Biochemist: A phenylalanine on a target helix meets several hydrophobic binder side chains at this site. The target is an HNH nuclease domain-containing protein from Certrevirus: MTKEELHQRVLYRKDGKLIWKERFPKDRFVKTFNTLYAGKEVGSLTETGYLETCIDQNKYLVHRLVFLYHHGYLPEFVEHKDRDGLNNRIDNLRESTHGQNMQNVGIKKNNKSGAVVKGVSQYGKHNKWRVQIMADKVLHTKASFETKELAEDYARVLIKKLHKDFAREK

The starting minibinder has 75 residues: MIYELEVKVPKEFVEDMYDLSQIVQDYIEKISDDFEYEVEIYEDENDENMYVLKLKIEVEGENKEVEEFIEFLSN

Structure prediction before any mutation:
Amino acid sequence: MTKEELHQRVLYRKDGKLIWKERFPKDRFVKTFNTLYAGKEVGSLTETGYLETCIDQNKYLVHRLVFLYHHGYLPEFVEHKDRDGLNNRIDNLRESTHGQNMQNVGIKKNNKSGAVVKGVSQYGKHNKWRVQIMADKVLHTKASFETKELAEDYARVLIKKLHKDFAREK
Amino acid sequence: MIYELEVKVPKEFVEDMYDLSQIVQDYIEKISDDFEYEVEIYEDENDENMYVLKLKIEVEGENKEVEEFIEFLSN
Repeated sequence: MTKEELHQRVLYRKDGKLIWKERFPKDRFVKTFNTLYAGKEVGSLTETGYLETCIDQNKYLVHRLVFLYHHGYLPEFVEHKDRDGLNNRIDNLRESTHGQNMQNVGIKKNNKSGAVVKGVSQYGKHNKWRVQIMADKVLHTKASFETKELAEDYARVLIKKLHKDFAREK
Repeated sequence: MIYELEVKVPKEFVEDMYDLSQIVQDYIEKISDDFEYEVEIYEDENDENMYVLKLKIEVEGENKEVEEFIEFLSN
């Protein structure tokens, strides 16, 4: 992700929030995006107390995107000077070393599920789960599973089916 | 009730397959977080400038908002 790519997608507001830009031209899928996101704040709150978003299949912490937006690069860590993980004003953000960022968060960075089956993640409201797998140039998605275990069971079956066809090609 | 859709989507209107899938998923979740649904996206074999979107949404009974969304996407 470059600064220029980010500027094409979001605006920085002086209160430290990033806002989704409206997309063009107006097609049914572009209109669907604009209905969902345009003019709205970027990011969702995580368990670690930070805002997170997804761009181009990569997860980003919003404060890191604010830093990129202004400075044109991503350091190893970006910290909040006032230790408020939701205060993303640029004057509240600084580069830090690995150890300092861990202390400032105060919460273990370990994901909550430990070892998760490939393609399984939380998505949607109320801690529901999604399976999303790219195989043989087909993007497969199924949601919303009530539990991690249900999503993992489905993912294992799907991976086995897809790898059966995949293995034949190898 | 199972609602199904298969449509072609010009690549120029979305950023990639994941962007297209996420737009569709987020709109379904806006209607209800209780639906089961499947989204498949792949490149059209006959037109390199198109994705094919296949969507299946399972709801209990009939759902007007889902019907309107499917119709909207069908053109």

How do they meet?

Structural biologist: That phenylalanine is target F29, touched by binder V9, L20, L53 and L73. The binder's first helix crosses the site, and its second strand pairs with target L139 to A143. All structures and binding effects here are computed predictions, not measurements.

Biochemist: With that design as the template, what does F13Y+E15Y do in round one?

Structural biologist: It gives a predicted gain and becomes the template. Both mutations lie in the loop before the first helix. Y13 keeps the contacts with target P25, D27 and V30. Y15 gives up salt bridges to target R9 and R23 but lies against both, and removes a negative charge near target D56. Aromatic packing on arginine may help, though neither mutation is tested alone.

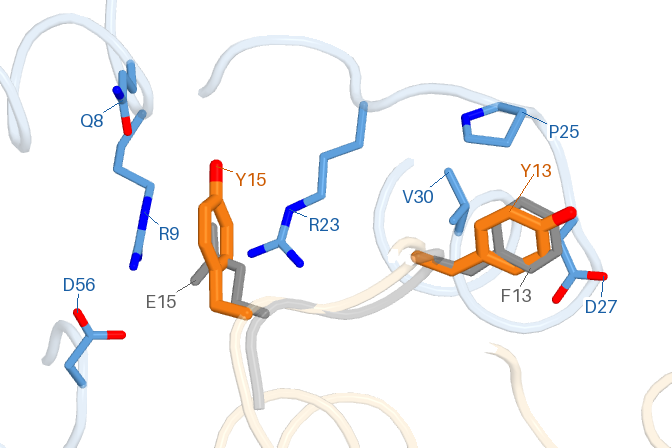
F13Y+E15Y near target R9, R23, P25, D27 and D56, with old side chains gray, new ones orange and target residues blue. Dashes in these pictures mark polar contacts in a single prediction; the text goes by what most predictions agree on, which may be fewer bonds.

Biochemist: What about E29R+Y37F?

Structural biologist: The prediction hardly moves, so the template stays. In the first helix, R29 still touches target Y123 but loses the hydrogen bond to target S144. On the second strand, F37 keeps its backbone bond to target A143 and also reaches Y123, suggesting the hydroxyl is dispensable.

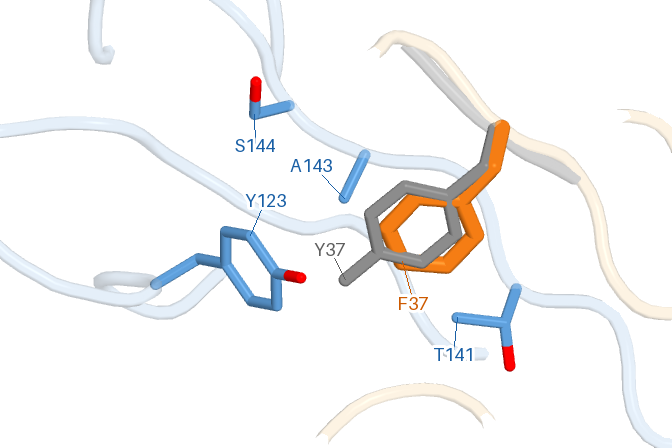
Y37F beside target Y123, T141, A143 and S144.

Biochemist: And D33L+E36K?

Structural biologist: The calculation is indifferent. Loop residue 33 trades target K125 and K128 for Y123 and G124, while strand residue 36 only grazes the target with either charge.

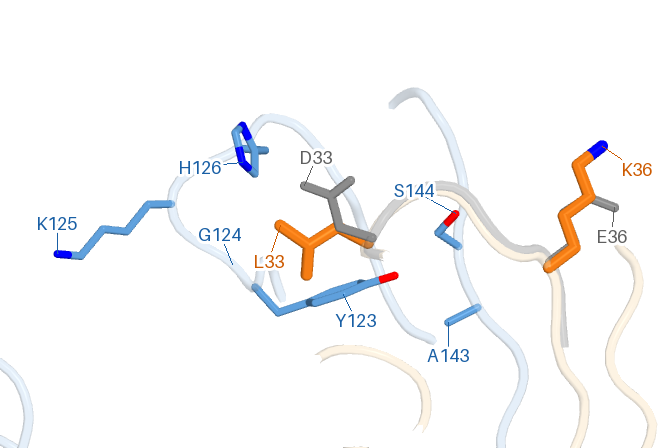
D33L+E36K with target Y123 to H126, A143 and S144.

Biochemist: How does E38K fare?

Structural biologist: It is disfavored by the calculation. On the second strand, E38 forms a salt bridge with target K142, whereas lysine scarcely reaches it. Replacing an attractive charge with a like charge probably explains the cost.

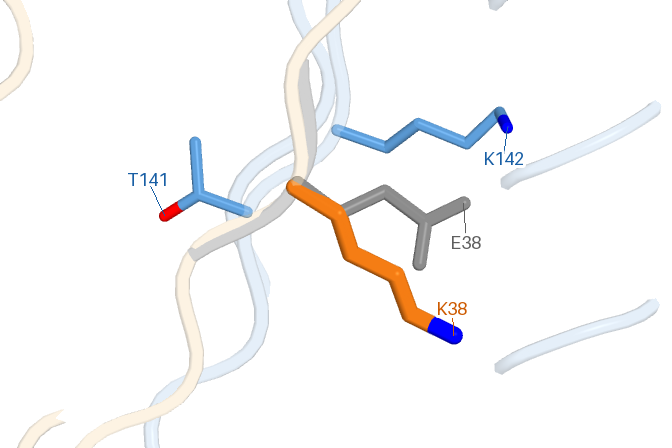
E38K beside target T141 and K142.

Biochemist: What does F35S do?

Structural biologist: It makes no appreciable predicted difference. This loop residue bonds to target S144 through the backbone, which serine can also do, so the ring seems to add little.

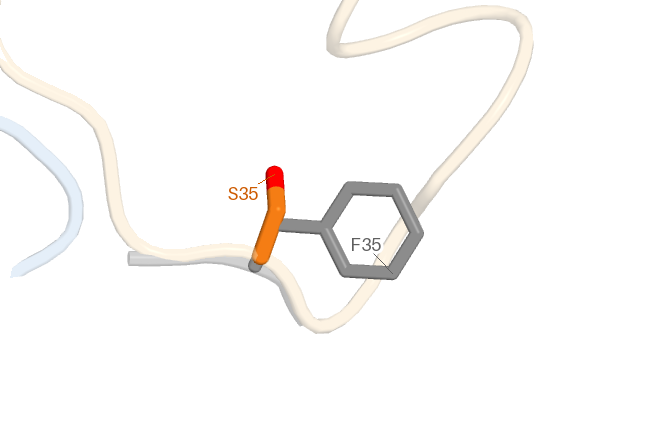
F35S, with no target residue close enough to draw.

Biochemist: And Y13H+D19K?

Structural biologist: That round brings a large predicted loss. H13 gains hydrogen bonds to target R23 and D27 but leaves P25. In the first helix, K19 loses aspartate's salt bridge to target R23. Reversing a charge beside arginine is a plausible cause, although the histidine may contribute.

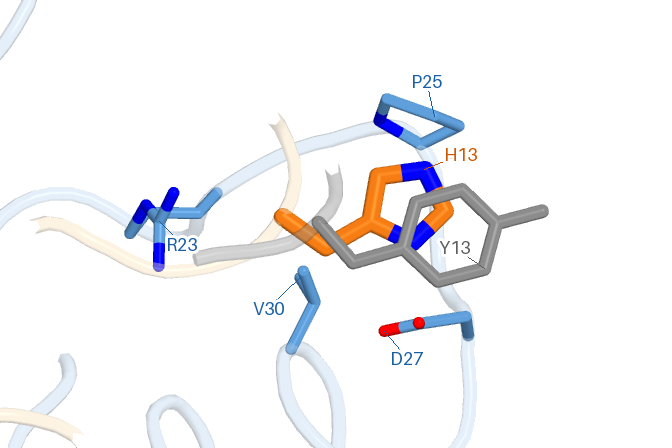
Y13H among target R23, P25, D27 and V30.

Biochemist: What happens with D16S?

Structural biologist: The calculation favors it, and it joins Y13 and Y15 in the template. The loop's aspartate sits close to target D56, acid against acid. Serine hydrogen bonds to D56 instead, apparently turning repulsion into attraction.

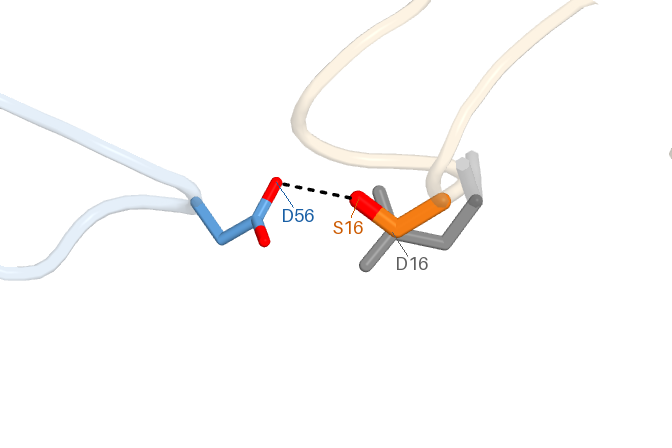
D16S beside target D56.

Biochemist: How about E38L+F72P?

Structural biologist: It is strongly disfavored. L38 touches target K142 but cannot form the salt bridge. In the second helix, F72 rests against target R28 and K31, whereas proline meets T35. The binder shifts, and its first strand loses contacts with target R28 and F29. Proline may distort the helix, but its effect is entangled with the lost charge.

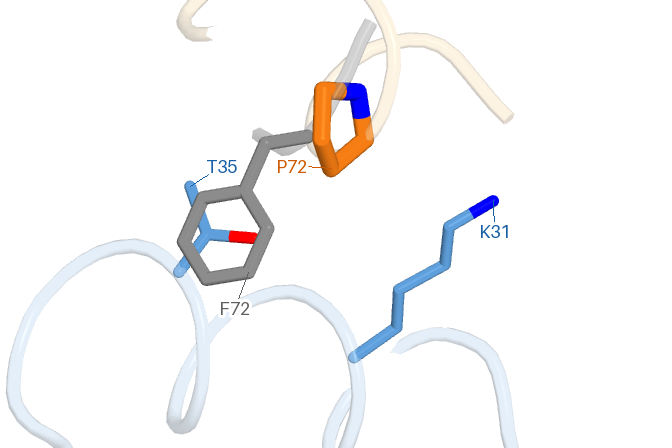
F72P near target K31 and T35, with the old binder laid onto the new pose.

Biochemist: And E29P+Y37M?

Structural biologist: The pair comes out about level with the template. P29 retains contact with target Y123 without bonding to S144. M37 loses the ring's packing against target A143 but preserves the backbone bond, which may matter more.

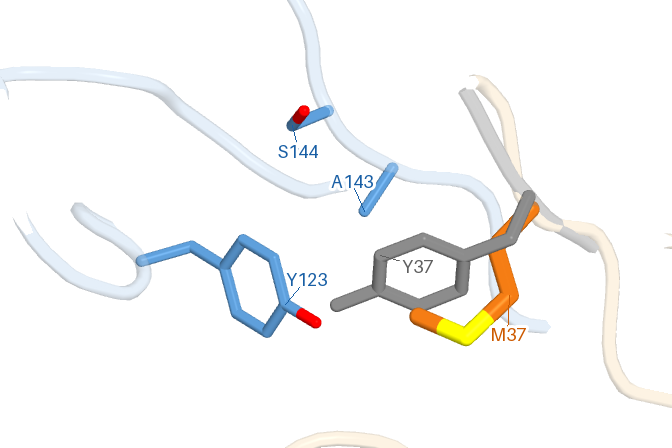
Y37M with target Y123, A143 and S144.

Biochemist: What comes of Y18V+E38T?

Structural biologist: A predicted loss. In the first helix, Y18 spans target D56, Q57, M134 and L139. The shorter valine gives up M134 and the hydrogen bond to Q57. T38 loses the salt bridge to target K142, so either mutation could be responsible.

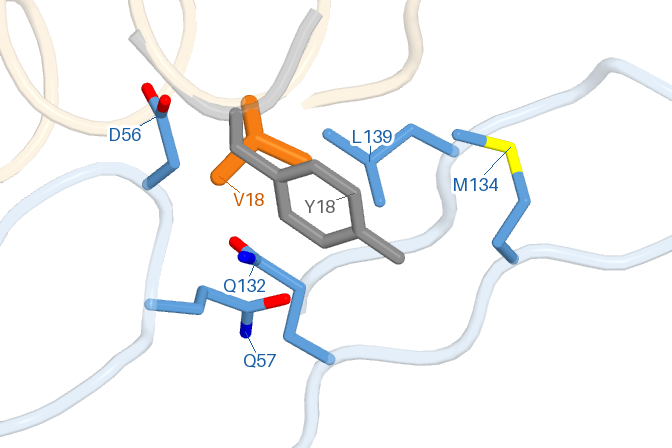
Y18V among target D56, Q57, M134 and L139.

Biochemist: What about L20R+F35L?

Structural biologist: The calculation strongly disfavors it. L20, in the first helix, lies against target F29, while arginine pairs with target D27 instead. L35 keeps its backbone bond to target S144. Since position 35 tolerates serine, lost hydrophobic packing at 20 is the likelier cause.

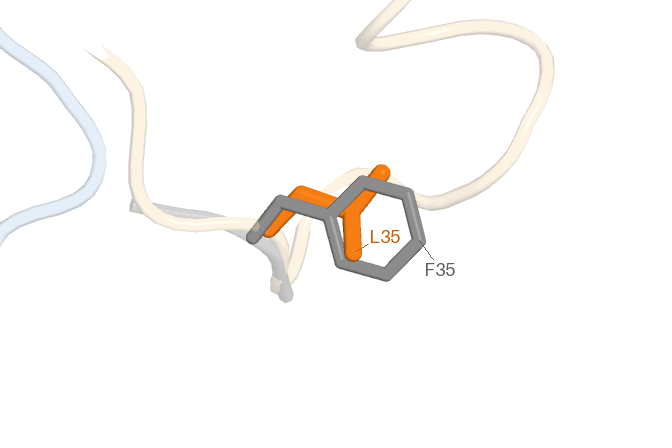
F35L, with no target residue near enough to show.

Biochemist: And I23E?

Structural biologist: This single mutation gives a large predicted loss. I23, in the first helix, nestles against target T32 and F33. Glutamate instead meets target Y37 and forms a salt bridge with target K40, while the binder shifts and loses first-strand contacts with target R28 and F29. The original patch seems poorly suited to a charge.

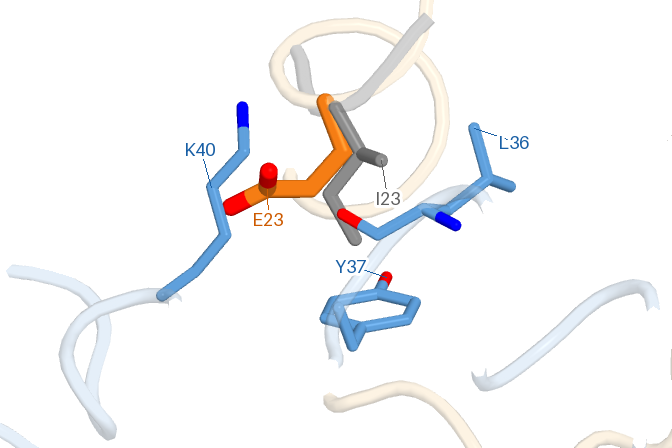
I23E near target L36, Y37 and K40, with the old binder laid onto the new pose.

Biochemist: How does I41R+L53V compare?

Structural biologist: It is disfavored. R41 keeps the strand pairing with target L139 and adds a hydrogen bond to target T141, while V53, on the third strand, makes closer contact with target F29. Those contacts don't explain the result, though binder Q25 and D26 lose bonds to target R130 and Y123.

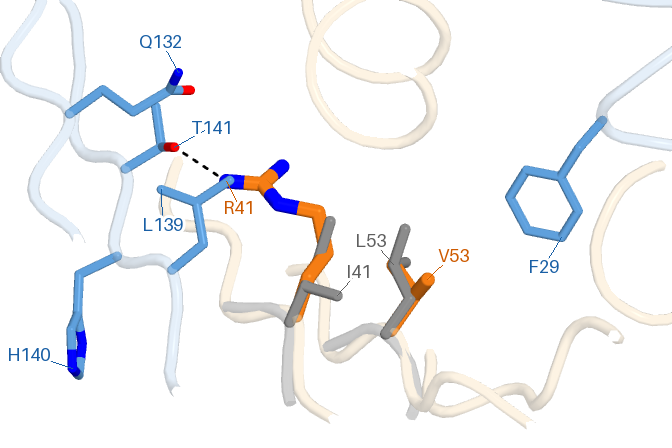
I41R+L53V with target F29, Q132 and L139 to T141.

Biochemist: And E29Q+E43G?

Structural biologist: Neither a gain nor a loss is predicted. Q29 preserves glutamate's contacts with target Y123 and S144, so the charge seems unnecessary. Strand residue 43 only brushes target K137 either way.

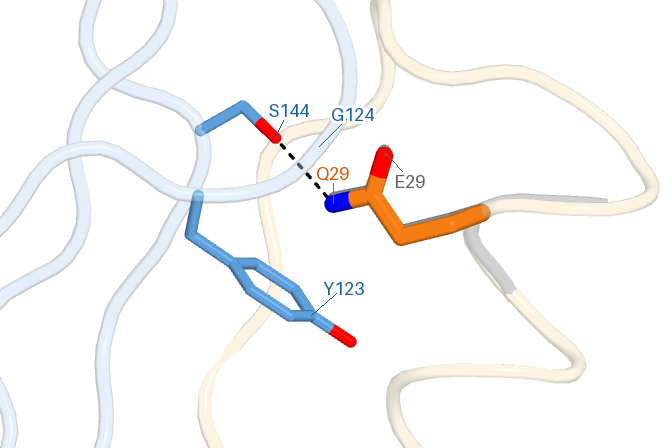
E29Q beside target Y123, G124 and S144.

Biochemist: What does Y15V+I41T do?

Structural biologist: It produces a large predicted loss. V15 still touches target R9 but loses R23 and the hydrogen bond to the backbone of target Q8. T41 retains its pairing with target L139. That points toward the missing tyrosine without isolating it.

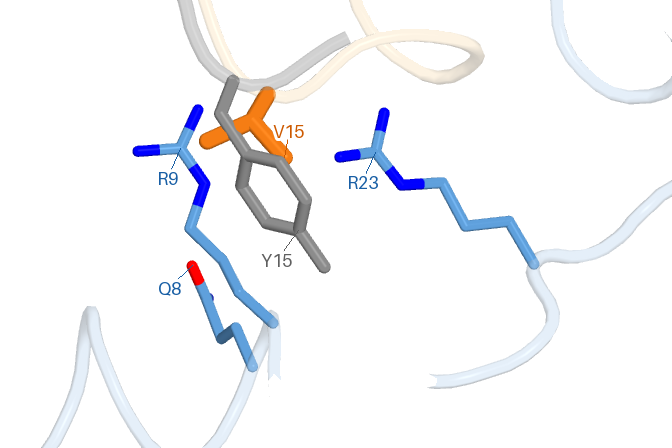
Y15V with target Q8, R9 and R23.

Biochemist: And Y15S+S21H?

Structural biologist: This round is heavily disfavored too. S15 hydrogen bonds to target R9 but lacks the ring's packing against both arginines. H21, in the first helix, adds bonds to target Q132 and T141, while binder Q25 loses contacts with both. The missing ring, competition from histidine, or both could account for it.

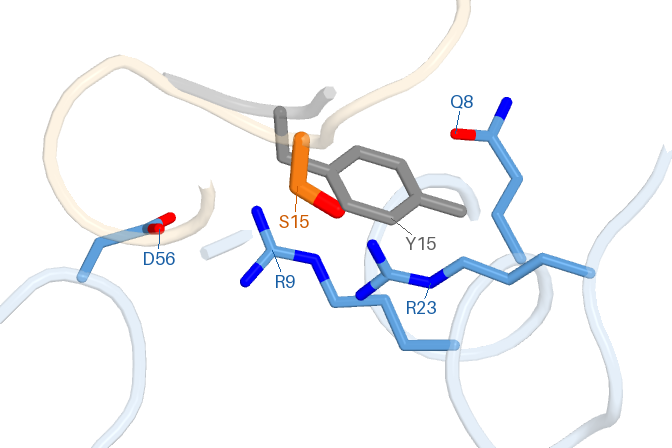
Y15S among target Q8, R9, R23 and D56.

Biochemist: What about E43G alone?

Structural biologist: The prediction is essentially unchanged. Both residues make only marginal contact with target K137, so there seems little to lose.

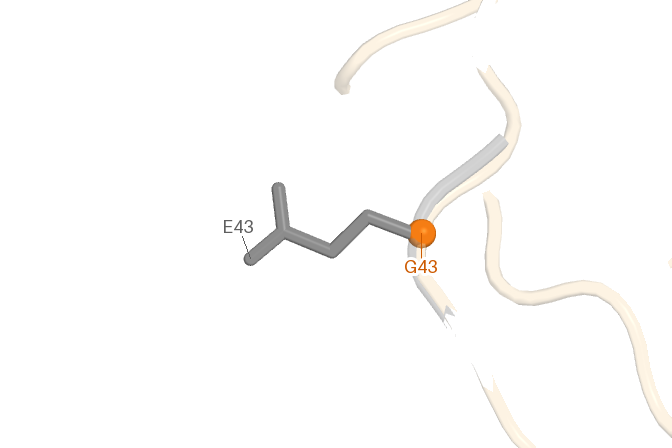
E43G, with no target residue within drawing range.

Biochemist: And Y13M+Q25E?

Structural biologist: The calculation has no real preference, so the template stands. M13 keeps target P25 and D27 and adds V30. In the first helix, E25 turns a hydrogen bond with target R130 into a salt bridge and retains target Y123, Q132 and T141, without evident net benefit.

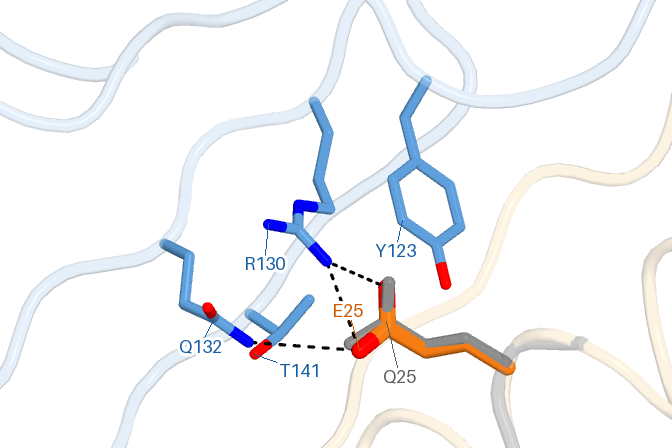
Q25E among target Y123, R130, Q132 and T141.

Biochemist: Which design is best overall?

Structural biologist: The one carrying F13Y+E15Y+D16S, a large predicted gain over the start, with a confidently modelled interface: MIYELEVKVPKEYVYSMYDLSQIVQDYIEKISDDFEYEVEIYEDENDENMYVLKLKIEVEGENKEVEEFIEFLSN

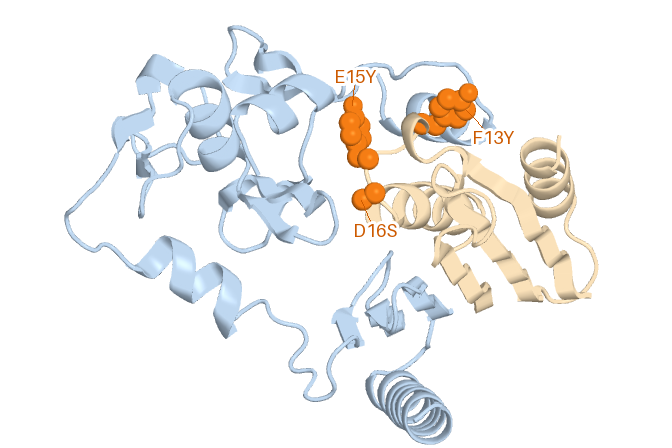
The final complex, with the target pale blue, the binder pale orange and the side chains from F13Y+E15Y+D16S as orange spheres.

Biochemist: So what does this target want from a binder?

Structural biologist: The predictions favor hydrophobic side chains at binder 20 and 23, against target F29, T32 and F33, and a second strand paired with target L139 to A143. They favor tyrosine at 15 against target R9 and R23, serine at 16 beside target D56, and a large side chain at 18 reaching target M134. Acids suit 19 and 38, opposite target R23 and K142. Of these preferences, only those at 16, 23 and 38 rest on single mutations.

Binder positions 29, 33, 35, 36, 37 and 43 appear tolerant. The calculations argue against charge at 20 or 23, an acid at 16, lysine at 19 or 38, small residues at 15 and, probably, proline at 72.